# Substitutions in a minibinder against a Sebaldella variant SH3 domain protein

The target was a variant SH3 domain protein from Sebaldella.

Target sequence: MKVKVNKKHVSEGNFPLFKAGSTILLKDECNEFFAWYSCEIEGYSTYIHEDYFENGKLTADYNPTELDAESGDILEVLLIKNNWLYCRTQNESYGWIPGDNVKTI

Starting binder: QKIIIERYKNYEILRYIDEDTGITITITIHKIGDNTVIVITIKKRDKDTGIVPETNYLFVLDKDGNIIEVN

Modelled complex:
């Protein structure tokens, strides 16, 4: 599925790829995004979806880095987690963007 | 059995949980531009190992409700 960015998105940080088995400290469930949680992983404050952890540990490799995207950018959607889209850019960059910032083509 | 229904500005969640079988079915319905994007996730927890394999389906509907993409 391809989408076009119709509202600029600014990333709130750059994170490493966290490896499966890494310990996470869960904080609060996010109000506007079902099953997303604020958390701490390896000293980074970030967010995680329920599908990436269990019993305080990552069950898969996880990079929470968001896309910096300009209006008009074309993205390929790789997966969707409750209105967050994990996308690939035309320059082979990867990251998360809210569904509210894009439209289907 | 438990049913969760949550509505947000641009998407809705329907979740069915069967604790006896370890099955969870989640249907998310997103409005993205003029299209409806439906994601169906089926998980089954293995009670002996705690492993939770999952299956995902994605459907894209146009504004008239026609399926225009399936993954």

Nothing here was measured: every structure and every effect on binding was a computed prediction.

## The acidic patch and the Phe34 loop

In the mutant with valine in place of Ile13 and leucine in place of the binder's Glu54, the predicted interaction was strengthened. Val13 kept the contact with target Phe34. Glu54 had paired with target Lys81 but also sat near the like charge of target Asp51. Leucine made no steady contact, while binder Lys43 gained a salt bridge to target Glu50. Relief of repulsion may have helped, though neither substitution was tested alone. Both entered the working design.

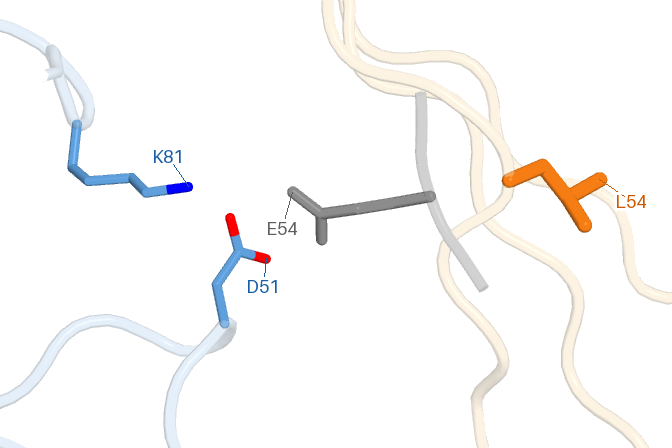
Leucine (orange) in place of binder Glu54 (gray), with target Asp51 and Lys81 (blue). Dashes in these pictures mark polar contacts in a single prediction; the description keeps to bonds found in a majority of the models.

Carrying phenylalanine in place of Glu6, glutamate in place of both Tyr8 and Tyr11, and histidine in place of Asn35, the binder was predicted to be weaker than the working design. Phe6 added target Phe33, and His35 still held target Thr104. However, position 8 lost target Phe34, and position 11 lost its hydrogen bonds to the backbone of target Glu32 and Phe34. Putting acids near an acidic loop may have added to the cost.

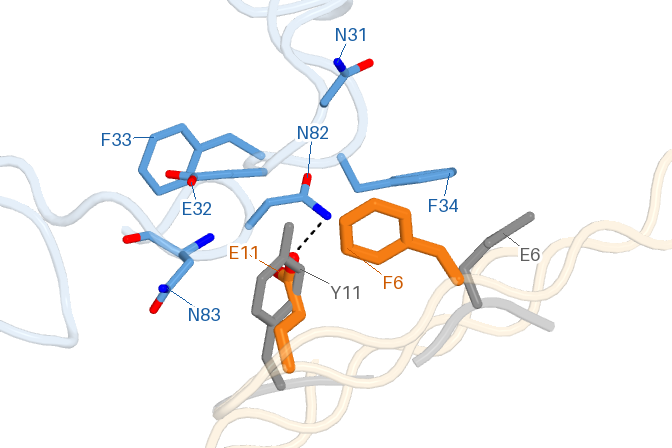
Glutamate in place of Tyr11 and phenylalanine in place of Glu6, with target Asn31 through Phe34, Asn82 and Asn83.

With glutamate in place of binder Lys2, computed binding was about the same as for the working design. Neither side chain engaged the target steadily, and lysine stayed.

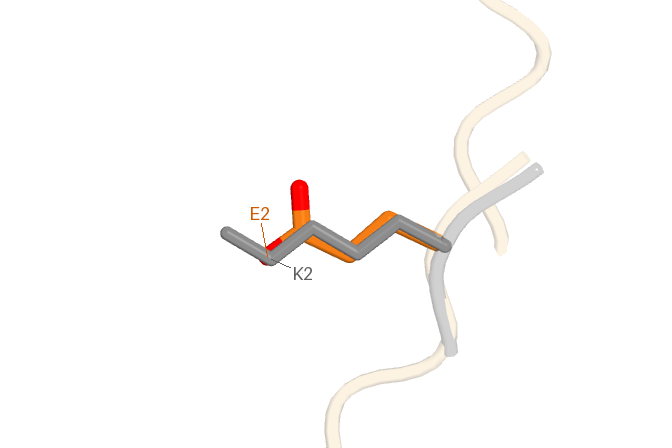
Glutamate in place of binder Lys2, with no target residue near enough to draw.

With threonine in place of Tyr11, the binder was expected to bind far less tightly. Tyrosine had spanned two target loops, hydrogen bonding to the backbone of Glu32 and Phe34 while resting against Asn82 and Asn83. Threonine only grazed Asn83 and was presumably too short to bridge them.

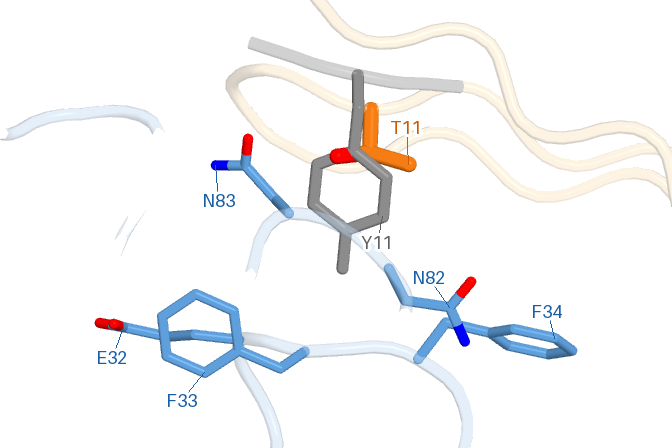
Threonine in place of Tyr11, with target Glu32, Phe34, Asn82 and Asn83.

A mutant with arginine in place of Tyr11, alanine in place of Val37, isoleucine in place of Arg45 and phenylalanine in place of Leu58 was evaluated, and the prediction was strongly unfavorable. The old residues had contacted those same loops and target Met1, Glu54 and Ile80. The mutant could not be placed reliably, so its contacts offered no explanation.

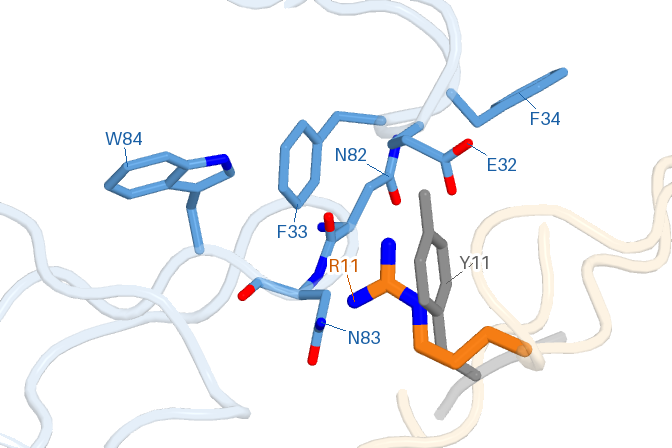
Arginine in place of Tyr11, overlaid on the earlier pose, with target Glu32 through Phe34 and Asn82 through Trp84.

## Around Ile80 and the target's chain ends

In the mutant with arginine in place of His30, the modelled interaction was greatly weakened. Histidine had lain against target Ile80 and Asn83 and hydrogen bonded to the Asn83 backbone. Arginine bonded to the target's Asn82 backbone instead, and binder Tyr11, Ile32 and Val60 each lost some packing. The compact ring probably fitted where a long, charged chain could not.

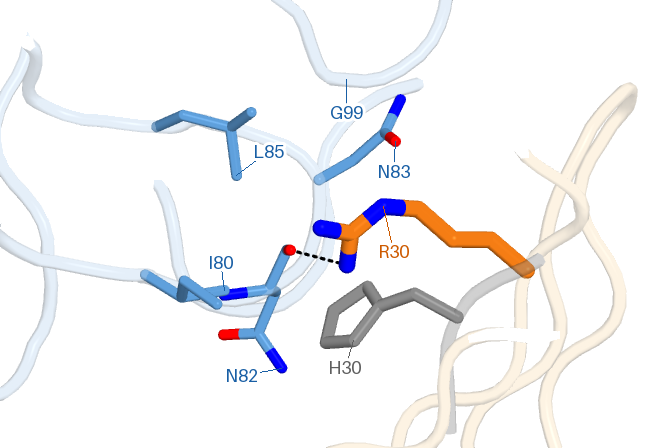
Arginine in place of His30, with target Ile80, Asn82, Asn83 and Leu85.

Carrying aspartate in place of Glu69, the binder was predicted to be about as strong as the working design. The shorter acid lost the hydrogen bond to the backbone of target Met1 and only brushed that residue, suggesting the bond contributed little. Glu69 was kept.

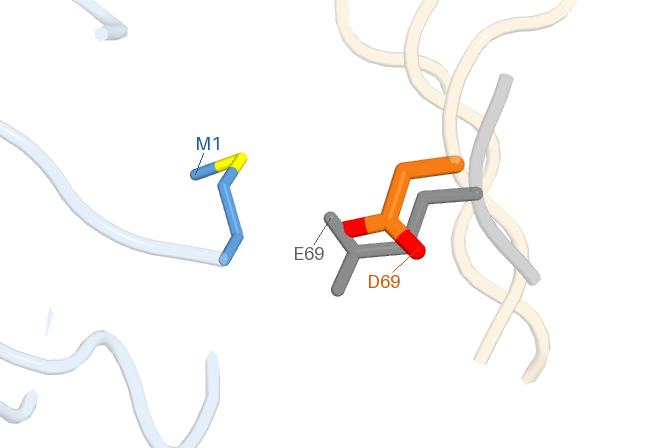
Aspartate in place of Glu69, with target Met1.

With isoleucine in place of Val13, threonine in place of Ile32, alanine in place of Asp34 and tyrosine in place of Leu58, computed binding was much weaker. Ile32 had nestled against target Leu85, Val102, Lys103 and Thr104, whereas threonine only skimmed the last three. Position 58 switched from target Ile80 to Met1, and binder His30 also lost Ile80. Lost hydrophobic packing was a plausible cause, though no substitution was isolated.

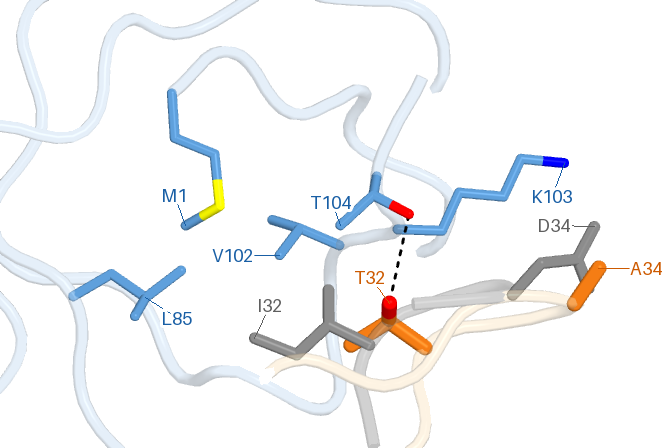
Threonine in place of Ile32 and alanine in place of Asp34, with target Leu85 and Val102 through Thr104.

## The periphery and the Thr104 edge

With lysine in place of Ile5, phenylalanine in place of Tyr16, and threonine in place of both Ile29 and Pro53, the binder was expected to bind more tightly. None of these positions contacted the target steadily before or after, and binder Lys43 lost its salt bridges to target Glu50 and Asp51. The contacts therefore did not explain the gain. All four substitutions joined the working design.

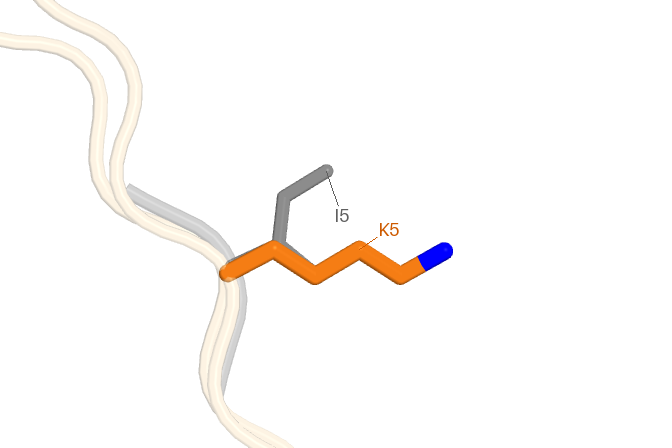
Lysine in place of Ile5, with no target residue near enough to draw.

Glutamate in place of Asp34 was evaluated next, and the prediction was neutral. Either acid made only glancing contact with target Thr104, and aspartate stayed.

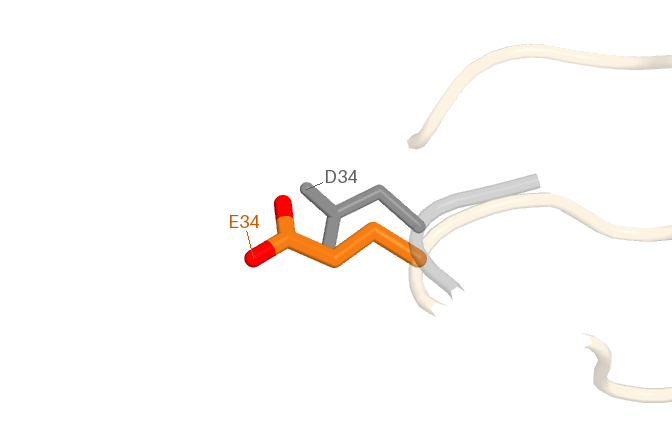
Glutamate in place of Asp34, with no target residue within drawing range.

In the mutant with tyrosine in place of Asn35, the predicted interaction was weakened. The ring touched target Met1 and Thr104 but lacked asparagine's hydrogen bond to Thr104. Binder Ile32 also lost its backbone hydrogen bond to target Thr104 and its packing against Val102, so the larger ring may have nudged this edge out of position.

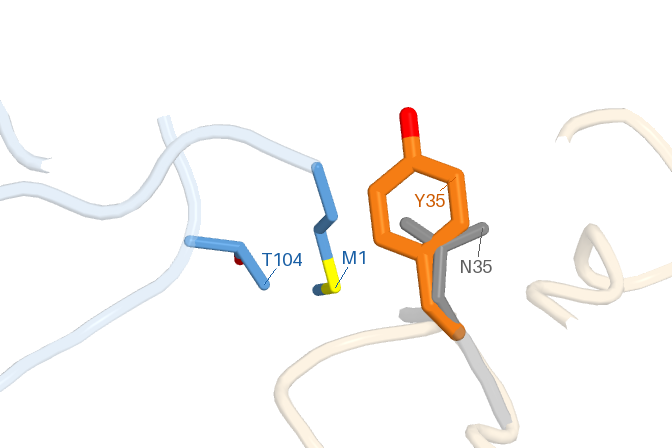
Tyrosine in place of Asn35, with the old binder overlaid on the new pose beside target Met1 and Thr104.

Carrying phenylalanine in place of Glu6, asparagine in place of Arg15, leucine in place of Ile32 and glycine in place of Glu69, the binder was predicted to be far weaker. Phe6 still met target Phe34, but Asn15 hardly reached it and lacked arginine's salt bridge to target Glu50. Leu32 held target Thr104 but traded Leu85, Val102 and Lys103 for Gly99, and Gly69 let go of target Met1. Any of these losses could have contributed.

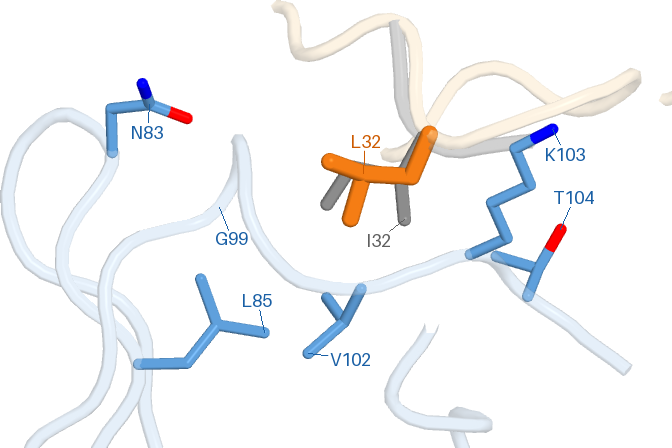
Leucine in place of Ile32, with target Leu85, Gly99 and Val102 through Thr104.

## The Asn82 loop and its flanks

With glutamine in place of Tyr11, tyrosine in place of Asn35, asparagine in place of Arg45 and phenylalanine in place of Leu54, modelled binding was much weaker. No trustworthy pose emerged. The substitutions removed the bridging tyrosine, repeated one already unfavorable alone, and altered the partners of target Glu54 and Asp51, the latter by then contacted by binder Leu54.

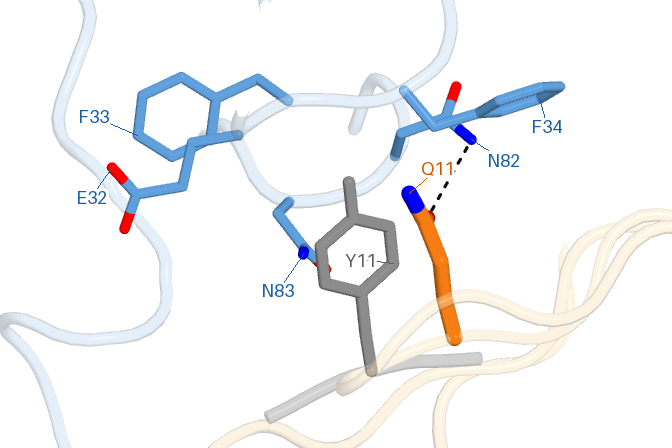
Glutamine in place of Tyr11, with target Glu32 through Phe34, Asn82 and Asn83.

With glutamine in place of Tyr11, tyrosine in place of both His30 and Val37, and serine in place of Asn35, the binder was expected to bind far less tightly. Gln11 and Tyr30 hydrogen bonded to target Asn82, but the old bonds to the target backbone at Glu32, Phe34 and Asn83 disappeared. Tyr37 gained target Ile80 and Thr104, while Ser35 scarcely reached Thr104 and binder Ile32 lost it. The new contacts apparently did not make up for the old.

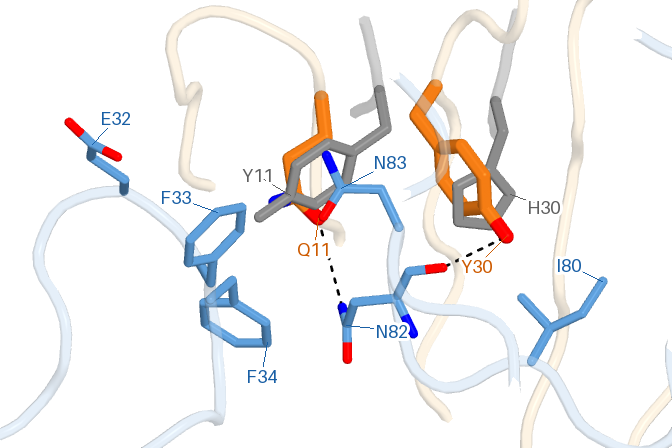
Glutamine in place of Tyr11 and tyrosine in place of His30, with target Glu32, Phe34, Ile80, Asn82 and Asn83.

For glutamine in place of Glu6, histidine in place of Arg15, aspartate in place of Asn35 and arginine in place of Val60, the computed effect was strongly unfavorable. Gln6 and Asp35 preserved their predecessors' contacts, and Arg60 added target Thr104 and Ile105. His15, however, lost the salt bridge to target Glu50 and most contact with target Phe34, which binder Ile4 also left. Those losses may have dominated.

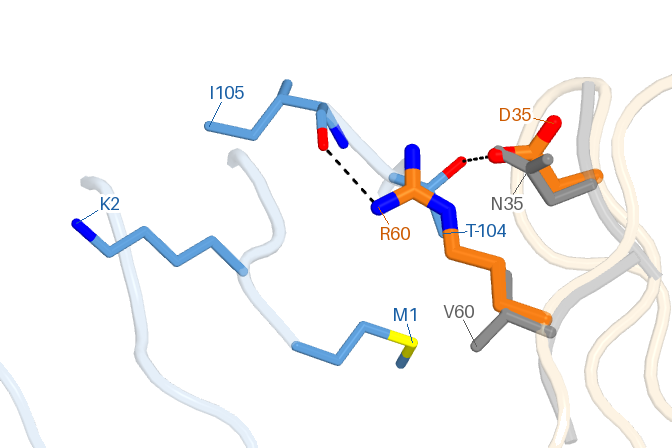
Arginine in place of Val60 and aspartate in place of Asn35, with target Met1, Lys2, Thr104 and Ile105.

In the mutant with valine in place of Thr28, the predicted interaction was strengthened. Threonine had only grazed target Asn82, whereas valine packed against it. Exchanging a hydroxyl for a methyl at nearly constant size probably improved the fit, even beside a polar residue. Val28 entered the working design.

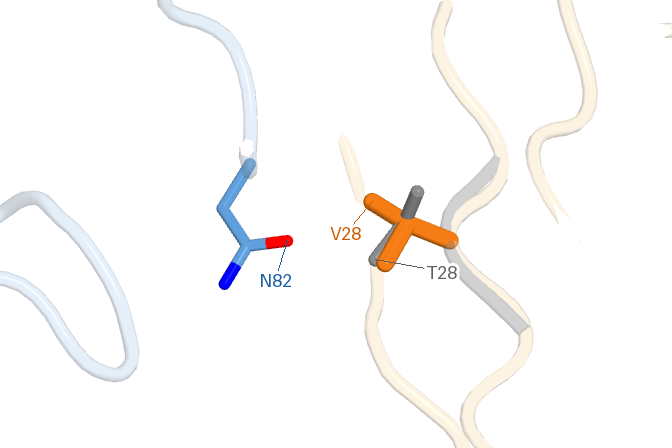
Valine in place of Thr28, with target Asn82.

Carrying lysine in place of Tyr8, alanine in place of Arg15, asparagine in place of Asp34 and glycine in place of Leu58, the binder was predicted to be much weaker. The old side chains had engaged target Glu32, Phe34, Glu50 and Ile80. Their removal plausibly mattered, but the new pose was too uncertain to interpret.

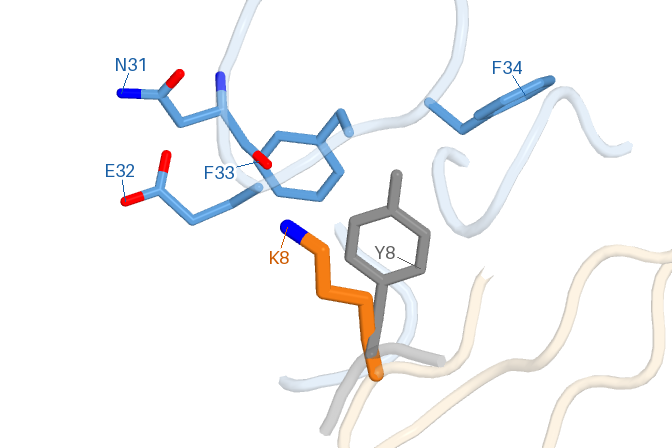
Lysine in place of Tyr8, overlaid on the earlier pose, with target Asn31 through Phe34.

## The whole interface

The best design was the Val28 mutant, which also carried Lys5, Val13, Phe16, Thr29, Thr53 and Leu54. Its predicted binding was far better than the starting binder's, and its interface was modelled confidently.

Final sequence: QKIIKERYKNYEVLRFIDEDTGITITIVTHKIGDNTVIVITIKKRDKDTGIVTLTNYLFVLDKDGNIIEVN

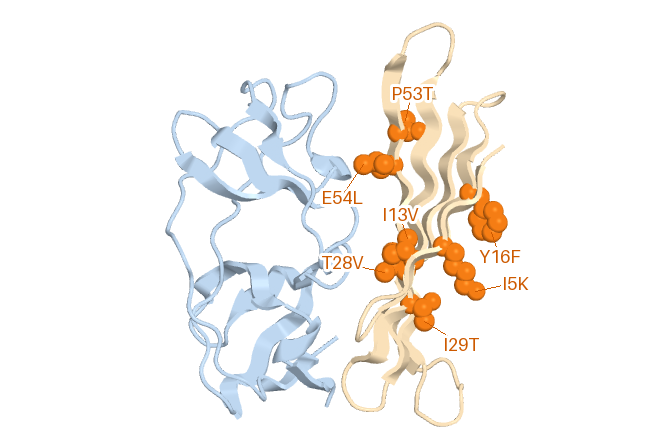
The final complex, with the target pale blue, the binder pale orange and the substituted side chains as orange spheres.

The predictions favored a binder with tyrosine at 11 to bridge the target's Phe34 and Asn82 loops, histidine at 30 against target Ile80 and Asn83, a small hydrogen-bonding residue at 35 for target Thr104, and valine at 28 against target Asn82. Single substitutions supported each of these. Combined mutants suggested, less firmly, isoleucine at 32 against target Leu85 and Val102, arginine at 15 for target Glu50, an aromatic at 8 for target Phe34, leucine at 58 for target Ile80, and an uncharged residue at 54 beside target Asp51.

The predictions tolerated charge reversal at binder position 2 and swaps between acids at 34 and 69. They argued against shortening Tyr11, putting arginine at 30 or a bulky ring at 35, and giving up established packing and backbone hydrogen bonds for new contacts elsewhere.